# Side-chain swaps in a nanobody against a Micrococcales monooxygenase

The target is antibiotic biosynthesis monooxygenase from Micrococcales.

Target sequence: MFARVSTYQPGPGSSGAPTDDTVSRVLQLPGCLGIYYLLGKDNKSLSISLWEDQEALAGSEEAATKIRTETSAEQHMQILGVEEYEVLTRQLKG

Starting nanobody, numbered sequentially along its chain: QVQLVESGGGLVQAGGSLRLSCAASRRTDDILIMAWFRQAPGKEREFVAKILWALGGTTYGDSVKGRFTISRDKGKNTVYLQMDSLKPEDTAVYYCAAVRGFGGGSLEEYYDYWGQGTQVTVSS

Backbone model:
Amino acid sequence: MFARVSTYQPGPGSSGAPTDDTVSRVLQLPGCLGIYYLLGKDNKSLSISLWEDQEALAGSEEAATKIRTETSAEQHMQILGVEEYEVLTRQLKG
Amino acid sequence: QVQLVESGGGLVQAGGSLRLSCAASRRTDDILIMAWFRQAPGKEREFVAKILWALGGTTYGDSVKGRFTISRDKGKNTVYLQMDSLKPEDTAVYYCAAVRGFGGGSLEEYYDYWGQGTQVTVSS
Repeated sequence: MFARVSTYQPGPGSSGAPTDDTVSRVLQLPGCLGIYYLLGKDNKSLSISLWEDQEALAGSEEAATKIRTETSAEQHMQILGVEEYEVLTRQLKG
Repeated sequence: QVQLVESGGGLVQAGGSLRLSCAASRRTDDILIMAWFRQAPGKEREFVAKILWALGGTTYGDSVKGRFTISRDKGKNTVYLQMDSLKPEDTAVYYCAAVRGFGGGSLEEYYDYWGQGTQVTVSS
């Protein structure tokens, strides 16, 4: 399992919240297992997308970049970085 | 559907203070962000302040930083805007806005829900 973590700085008036369309476009990408959107106290936000394997992570790069660029422009957000991770453990209650 | 109702607007002298309230019609446990915007006649809508509902983190527009304070009361489903050291240039209609979490609506200019607005007039 792999993750792509994108970090953003929303403009002051931006909510930083994704649209339903944005979420659906990511979830429809092959091998996508889910996505989290997070907003912190310091007006800094993250997206964490989860991918079933390294091929799905790599194969999604172009589409994910397009979605991220379009969403950030629409919502007046600066993209601060994009990083990729291997998930070492996942434990969810329930 | 969430309905937002602003109150507390009015006429105030420069240097004075005013407190706006915005009540949400539903429980706010699925509200992520509440915010204030304002629009003066002939001007674009301007961001004033926002607050993260759960965590309490705040962000202010440059023109109001240090003078205005956003806060919330979770028990009353209400956000407040304390406006101190008011200036004639603060004259505007003030709008409450909200972002709802999980299963939220569509993005319209960053926020899902908008109030009808309350007039604030600062006389010199």

All structures and binding effects described here come from computation, and none has been measured.

Mutant 1. With Leu52 to Gly in the nanobody's CDR2, is the predicted binder stronger or weaker than the starting design? Result: Weaker. The swap removes a branched hydrophobic side chain and frees the backbone. Neither version can be placed reliably on the target, so no particular contact explains the loss. Leu52 stays.

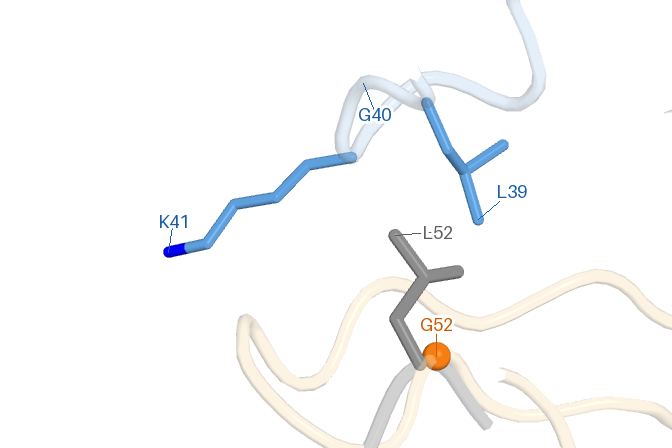
Leu52 to Gly beside target Leu39, Gly40 and Lys41, with the old side chain in gray, the new in orange and target residues in blue. Only one of the repeated predictions is pictured each time, with dashes for its possible hydrogen bonds; the discussion ignores those that don't recur across predictions.

Mutant 2. Does Thr59 to Leu, in CDR2, raise predicted binding over the starting design? Result: It doesn't; it lowers it. A small side chain with a hydroxyl gives way to a larger, purely nonpolar one. Either size or polarity could matter, but there is no dependable model of the complex to settle it. Thr59 stays.

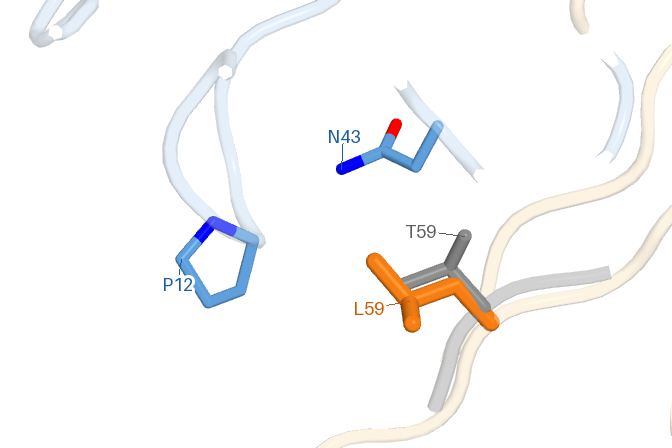
Thr59 to Leu, with target Pro12 and Asn43.

Mutant 3. Is any binding penalty expected from Tyr111 to Phe in CDR3? Result: Yes, a penalty. Phenylalanine keeps the aromatic ring and lacks only the hydroxyl, which suggests that this group is useful. With the binding position still uncertain, no partner can be assigned to it. The swap is dropped.

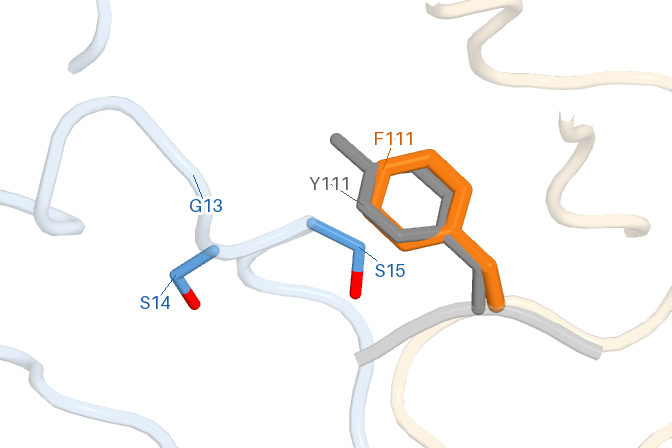
Tyr111 to Phe, with target Gly13, Ser14 and Ser15.

Mutant 4. Do Leu55 to Gly and Thr59 to Gly in CDR2, with Tyr111 to Asn in CDR3, make a stronger or a weaker predicted binder? Result: A weaker one. Each swap takes away nonpolar surface that might pack against the target. The complex remains poorly defined and the swaps cannot be judged separately. The starting design is still the best design so far.

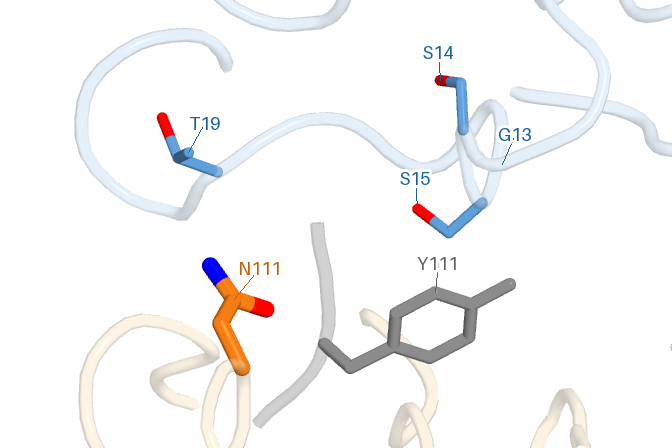
Tyr111 to Asn, with target Gly13, Ser14, Ser15 and Thr19.

Mutant 5. Does computed binding rise with Leu55 to Phe in CDR2 plus Gly105 to Asp, Leu107 to Met and Tyr110 to Met in CDR3? Result: No, it falls. The set adds a ring to CDR2 and puts a negative charge and two flexible side chains into CDR3. No trustworthy arrangement emerges to show which change hurts, and none is kept.

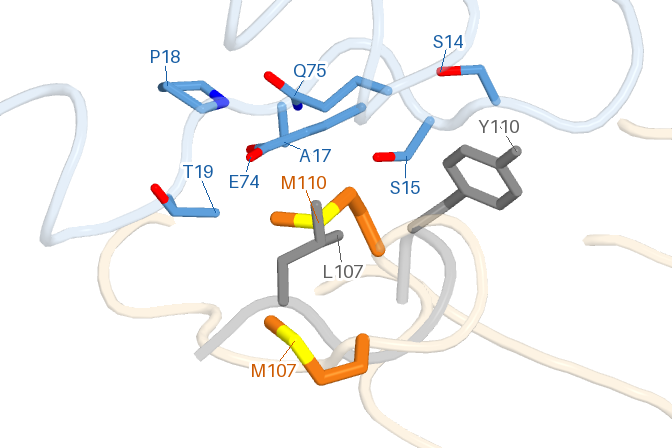
Tyr110 to Met and Leu107 to Met, with target residues including Ser15, Ala17, Glu74 and Gln75.

Mutant 6. Is there any predicted cost to Leu55 to Lys in CDR2? Result: Yes, there is a cost. A hydrophobic side chain becomes a long, positively charged one. Since the swap comes alone, leucine appears to suit this position better than lysine, though the models are too uncertain to show why. Leu55 stays.

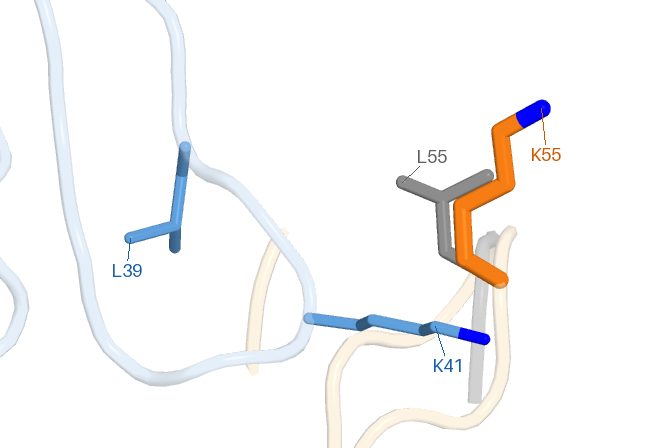
Leu55 to Lys, with target Leu39 and Lys41.

Mutant 7. Which describes Ile33 to Leu in CDR1 with Phe102 to Trp, Glu108 to Asp and Glu109 to Leu in CDR3: stronger predicted binding than the start, or weaker? Result: Stronger. The nanobody now takes a credible position on the target, with its Leu33 resting against target Ser15. Trp102, Asp108 and Leu109 make no consistent contact, so any help from them may come through loop shape or reduced negative charge. No single swap can take the credit, and all four pass into the best design so far.

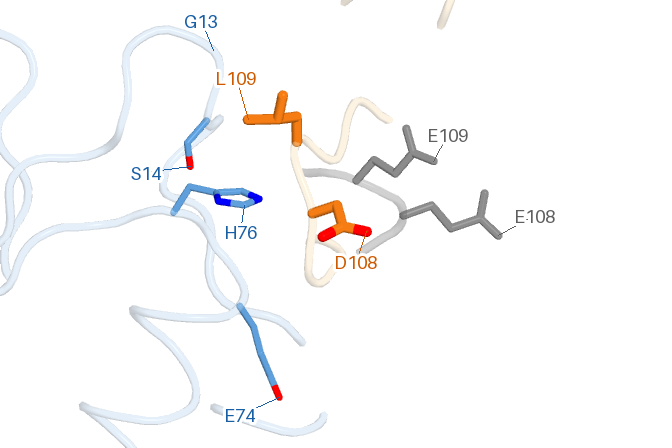
Glu109 to Leu and Glu108 to Asp, with target Gly13, Ser14, Glu74 and His76.

Mutant 8. Do Gly104 to Phe, Asp108 to Glu and Leu109 to Glu, all in CDR3, raise predicted binding? Result: They don't; they lower it. Beforehand, the binder's Gly104 just brushes target Asp20; afterwards, the nanobody has no reliable placement. A bulky ring may fit poorly where glycine sat, or the two restored glutamates may be responsible. All three swaps are discarded.

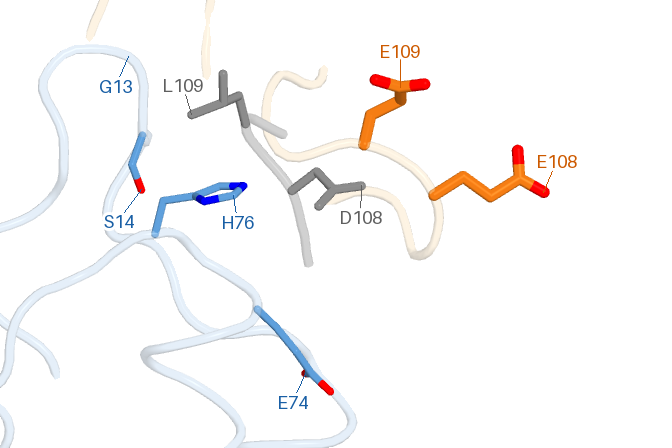
Leu109 to Glu and Asp108 to Glu, overlaid on the earlier design's pose, with target Gly13, Ser14, Glu74 and His76.

Mutant 9. Any modelled binding penalty from Leu109 to Val in CDR3? Result: None; it's a bonus. Valine is shorter and branches nearer the backbone, which could alter the loop's shape. Neither residue touches the target consistently here, so contacts do not explain the gain. Val109 is carried forward.

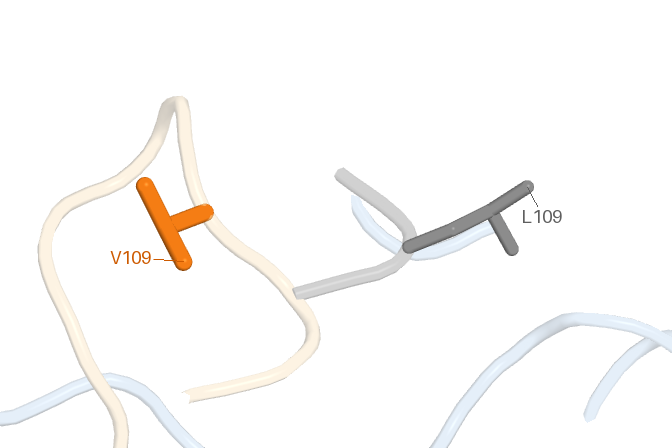
Leu109 to Val, with the previous binder overlaid on the mutant's pose and no target residue near enough to draw.

Mutant 10. With Val99 to Ala, Gly101 to Pro and Val109 to Leu in CDR3, is predicted binding stronger or weaker than in the best design so far? Result: Stronger. Ala99 only grazes target Ser15, where valine had packed, and Pro101 lightly meets target Ala17 and Pro18. Leu109 now lies against target Gly13, Ser14 and His76, and its backbone hydrogen-bonds with Ser15. The binder's Trp102 also settles on target Pro18 and Asp20, while its Gly103 bonds backbone to backbone with Pro18. Because leucine fared worse than valine at 109 before, Ala99, the rigid Pro101 or both probably reshape the loop so that it can engage. All three are kept.

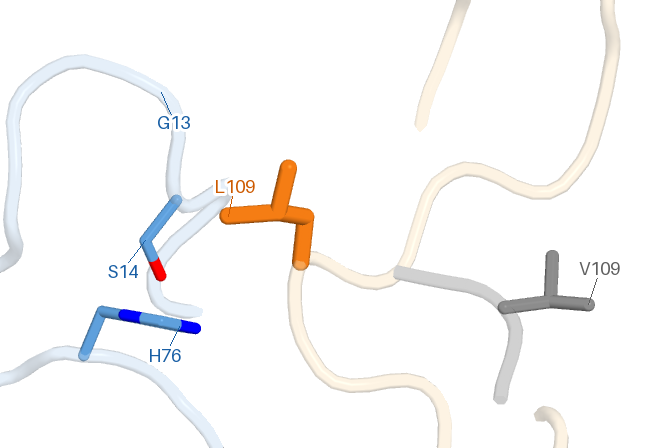
Val109 to Leu, with the previous binder overlaid on the mutant's pose, beside target Gly13, Ser14 and His76.

Mutant 11. Does Tyr110 to Lys in CDR3 raise expected binding? Result: It does. The residue keeps its backbone hydrogen bond to target Ser15 and gains packing against target Ala17. No salt bridge appears, so the benefit may come from the fit of lysine's slender carbon chain more than from its charge. Lys110 joins the best design so far.

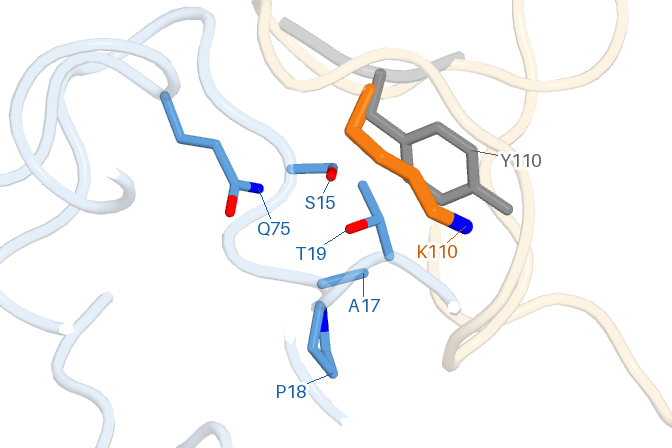
Tyr110 to Lys, with target Ser15, Ala17, Pro18, Thr19 and Gln75.

Mutant 12. Any predicted penalty from Arg100 to Ala, Gly103 to Asp and Leu109 to Arg in CDR3? Result: Yes, a large one. The complex can no longer be modelled with confidence. Arg100 had only skimmed target Ala17, but Gly103 had bonded to the backbone of target Pro18, and Leu109 had supplied both packing and hydrogen bonds. Charged replacements at 103 and 109 plausibly disrupt this close fit, though neither is tested alone. The set is rejected.

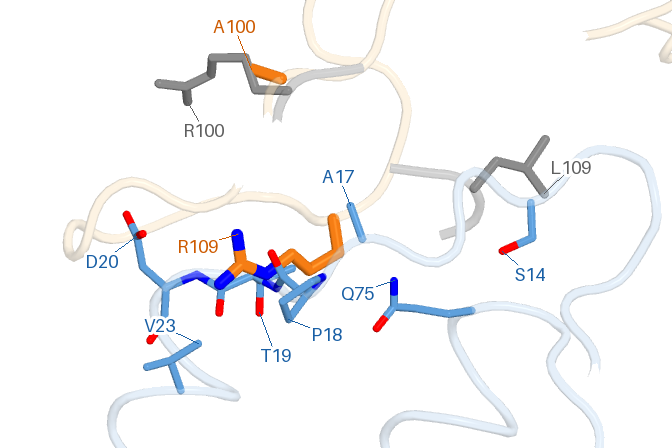
Leu109 to Arg and Arg100 to Ala, overlaid on the earlier design's pose, with target residues including Ser14, Ala17, Pro18 and Asp20.

Mutant 13. Do Pro101 to Gly, Leu109 to Glu and Lys110 to Tyr in CDR3 give a stronger or a weaker modelled binder? Result: A far weaker one. Glu109 loses leucine's packing and hydrogen bonds and scarcely reaches target Ser15. Tyr110 keeps the backbone bond to Ser15 but leans on target Gln75 instead of Ala17. The binder's Trp102 and Gly104 lose their hold on target Asp20, and its Gly103 trades the bond with target Pro18 for one with Asp20. Such widespread changes suggest a shifted loop, and the swaps are dropped.

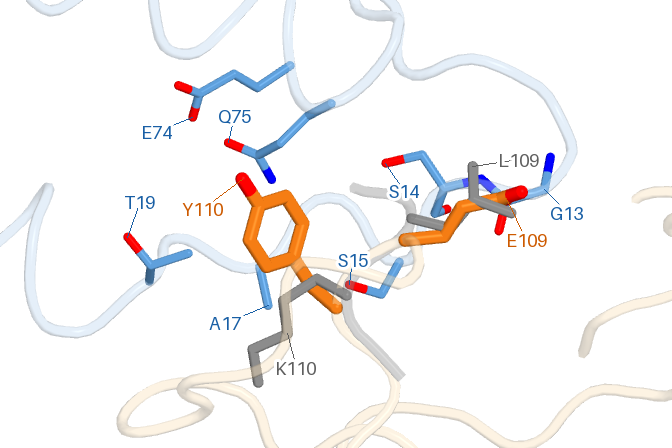
Lys110 to Tyr and Leu109 to Glu, with target residues including Gly13, Ser14, Ser15, Ala17 and Gln75.

Mutant 14. Does Gly105 to Thr in CDR3 raise computed binding? Result: It doesn't; binding is about flat. Neither residue makes lasting contact with the target, which may be why a small polar side chain is tolerated without benefit. The best design so far keeps Gly105.

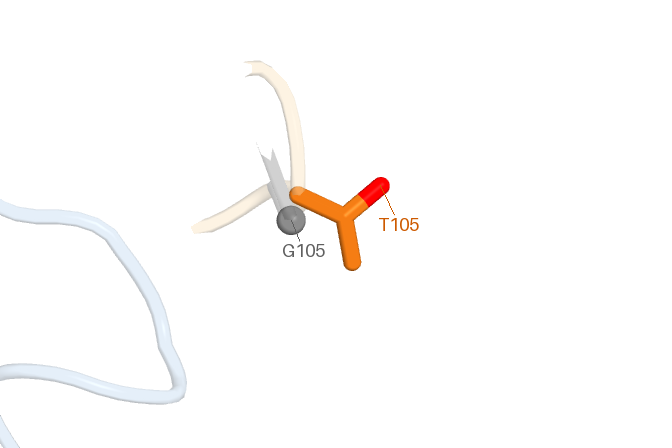
Gly105 to Thr, with no target residue near enough to draw.

Mutant 15. Is any binding cost expected from Gly105 to Tyr, Leu107 to Phe, Leu109 to Gln and Tyr111 to Ile in CDR3? Result: Yes, a heavy one. Tyr105 brushes target Ser15 and Ala17, and Phe107 rests on target Gly13, whereas Leu107 had grazed Glu74 and Gln75. However, Gln109 retains none of leucine's contacts, and Ile111 loses tyrosine's hydrogen bond to the target Gly13 backbone and its packing against Ser15. These losses seem to outweigh the additions. Nothing is carried forward.

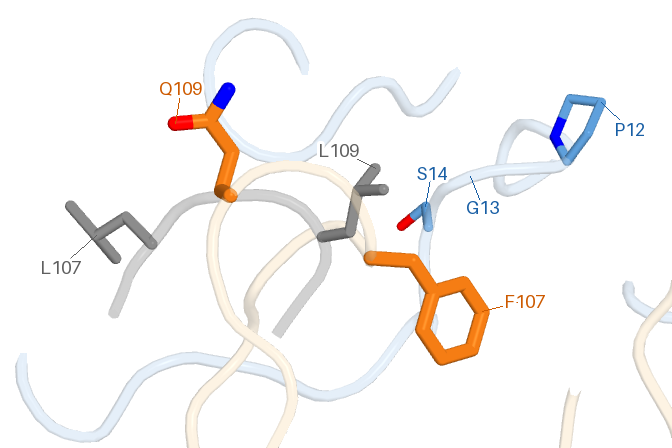
Leu109 to Gln and Leu107 to Phe, with the previous binder overlaid on the mutant's pose, beside target Pro12, Gly13 and Ser14.

Mutant 16. Is Gly57 to Leu, in CDR2, predicted to bind more strongly or more weakly than the best design so far? Result: Much more weakly. Glycine had only light contact with target Lys41, while leucine presses against both Gly40 and Lys41, and the binder's Trp102 gains contact with target Val23. Yet the binder's Leu52 loses its packing against Lys41, and Leu55 loses both Gly40 and Lys41. The added bulk appears to displace neighbours that already cover this patch. Gly57 stays.

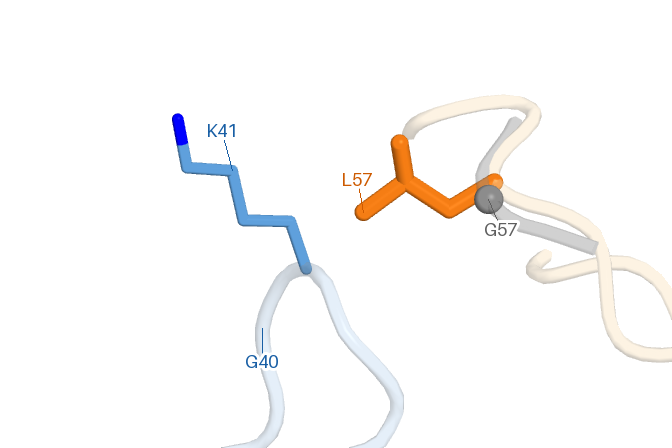
Gly57 to Leu, with target Gly40 and Lys41.

The best design overall is mutant 11. It differs from the start by Ile33 to Leu, Val99 to Ala, Gly101 to Pro, Phe102 to Trp, Glu108 to Asp, Glu109 to Leu and Tyr110 to Lys. Its predicted binding is far better than that of the starting design, and its interface is modelled with moderate confidence.

Final sequence: QVQLVESGGGLVQAGGSLRLSCAASRRTDDILLMAWFRQAPGKEREFVAKILWALGGTTYGDSVKGRFTISRDKGKNTVYLQMDSLKPEDTAVYYCAAARPWGGGSLDLKYDYWGQGTQVTVSS

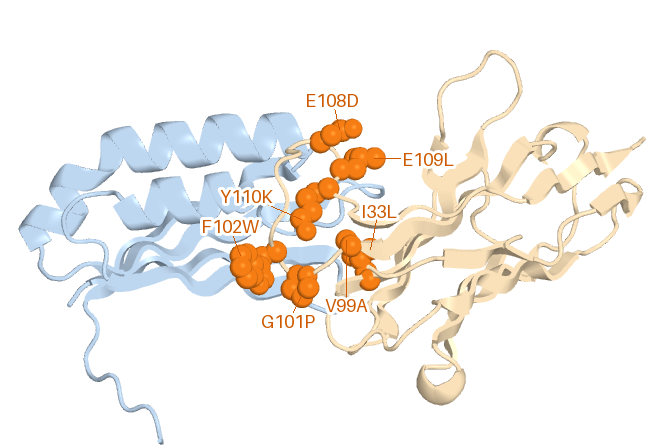
The whole final complex, with the target in pale blue, the binder in pale orange and side chains that differ from the start as orange spheres.

The predictions favor a CDR3 that follows the target from Gly13 to Asp20, combining backbone hydrogen bonds with close packing. In the company of Ala99 and Pro101, they favor hydrophobic leucine at 109, lysine at 110 against target Ala17, and tyrosine at 111 for both its ring and its hydroxyl. The binder's aromatic Trp102 covers target Pro18 and Asp20, its Gly103 and Gly104 offer backbone bonds to the same pair, and its Asp108 hydrogen-bonds to target His76.

Outside CDR3, the favored design sets hydrophobic Leu32, Leu52 and Leu55 against the target stretch from Leu39 to Lys41, and Leu33 against target Ser15. Its Thr59 and framework Phe47 meet target Pro12, while its Lys50 hydrogen-bonds to target Asn43 and the backbone of Pro12 and Ser14. Binder positions 32, 47 and 50 are never varied, so their roles rest on the model alone.

The predictions disfavor glycine at binder position 52, lysine at 55, leucine at 57 or 59, and loss of the hydroxyl at 111. They also disfavor charged or polar replacements for Leu109, although these appear only alongside other swaps.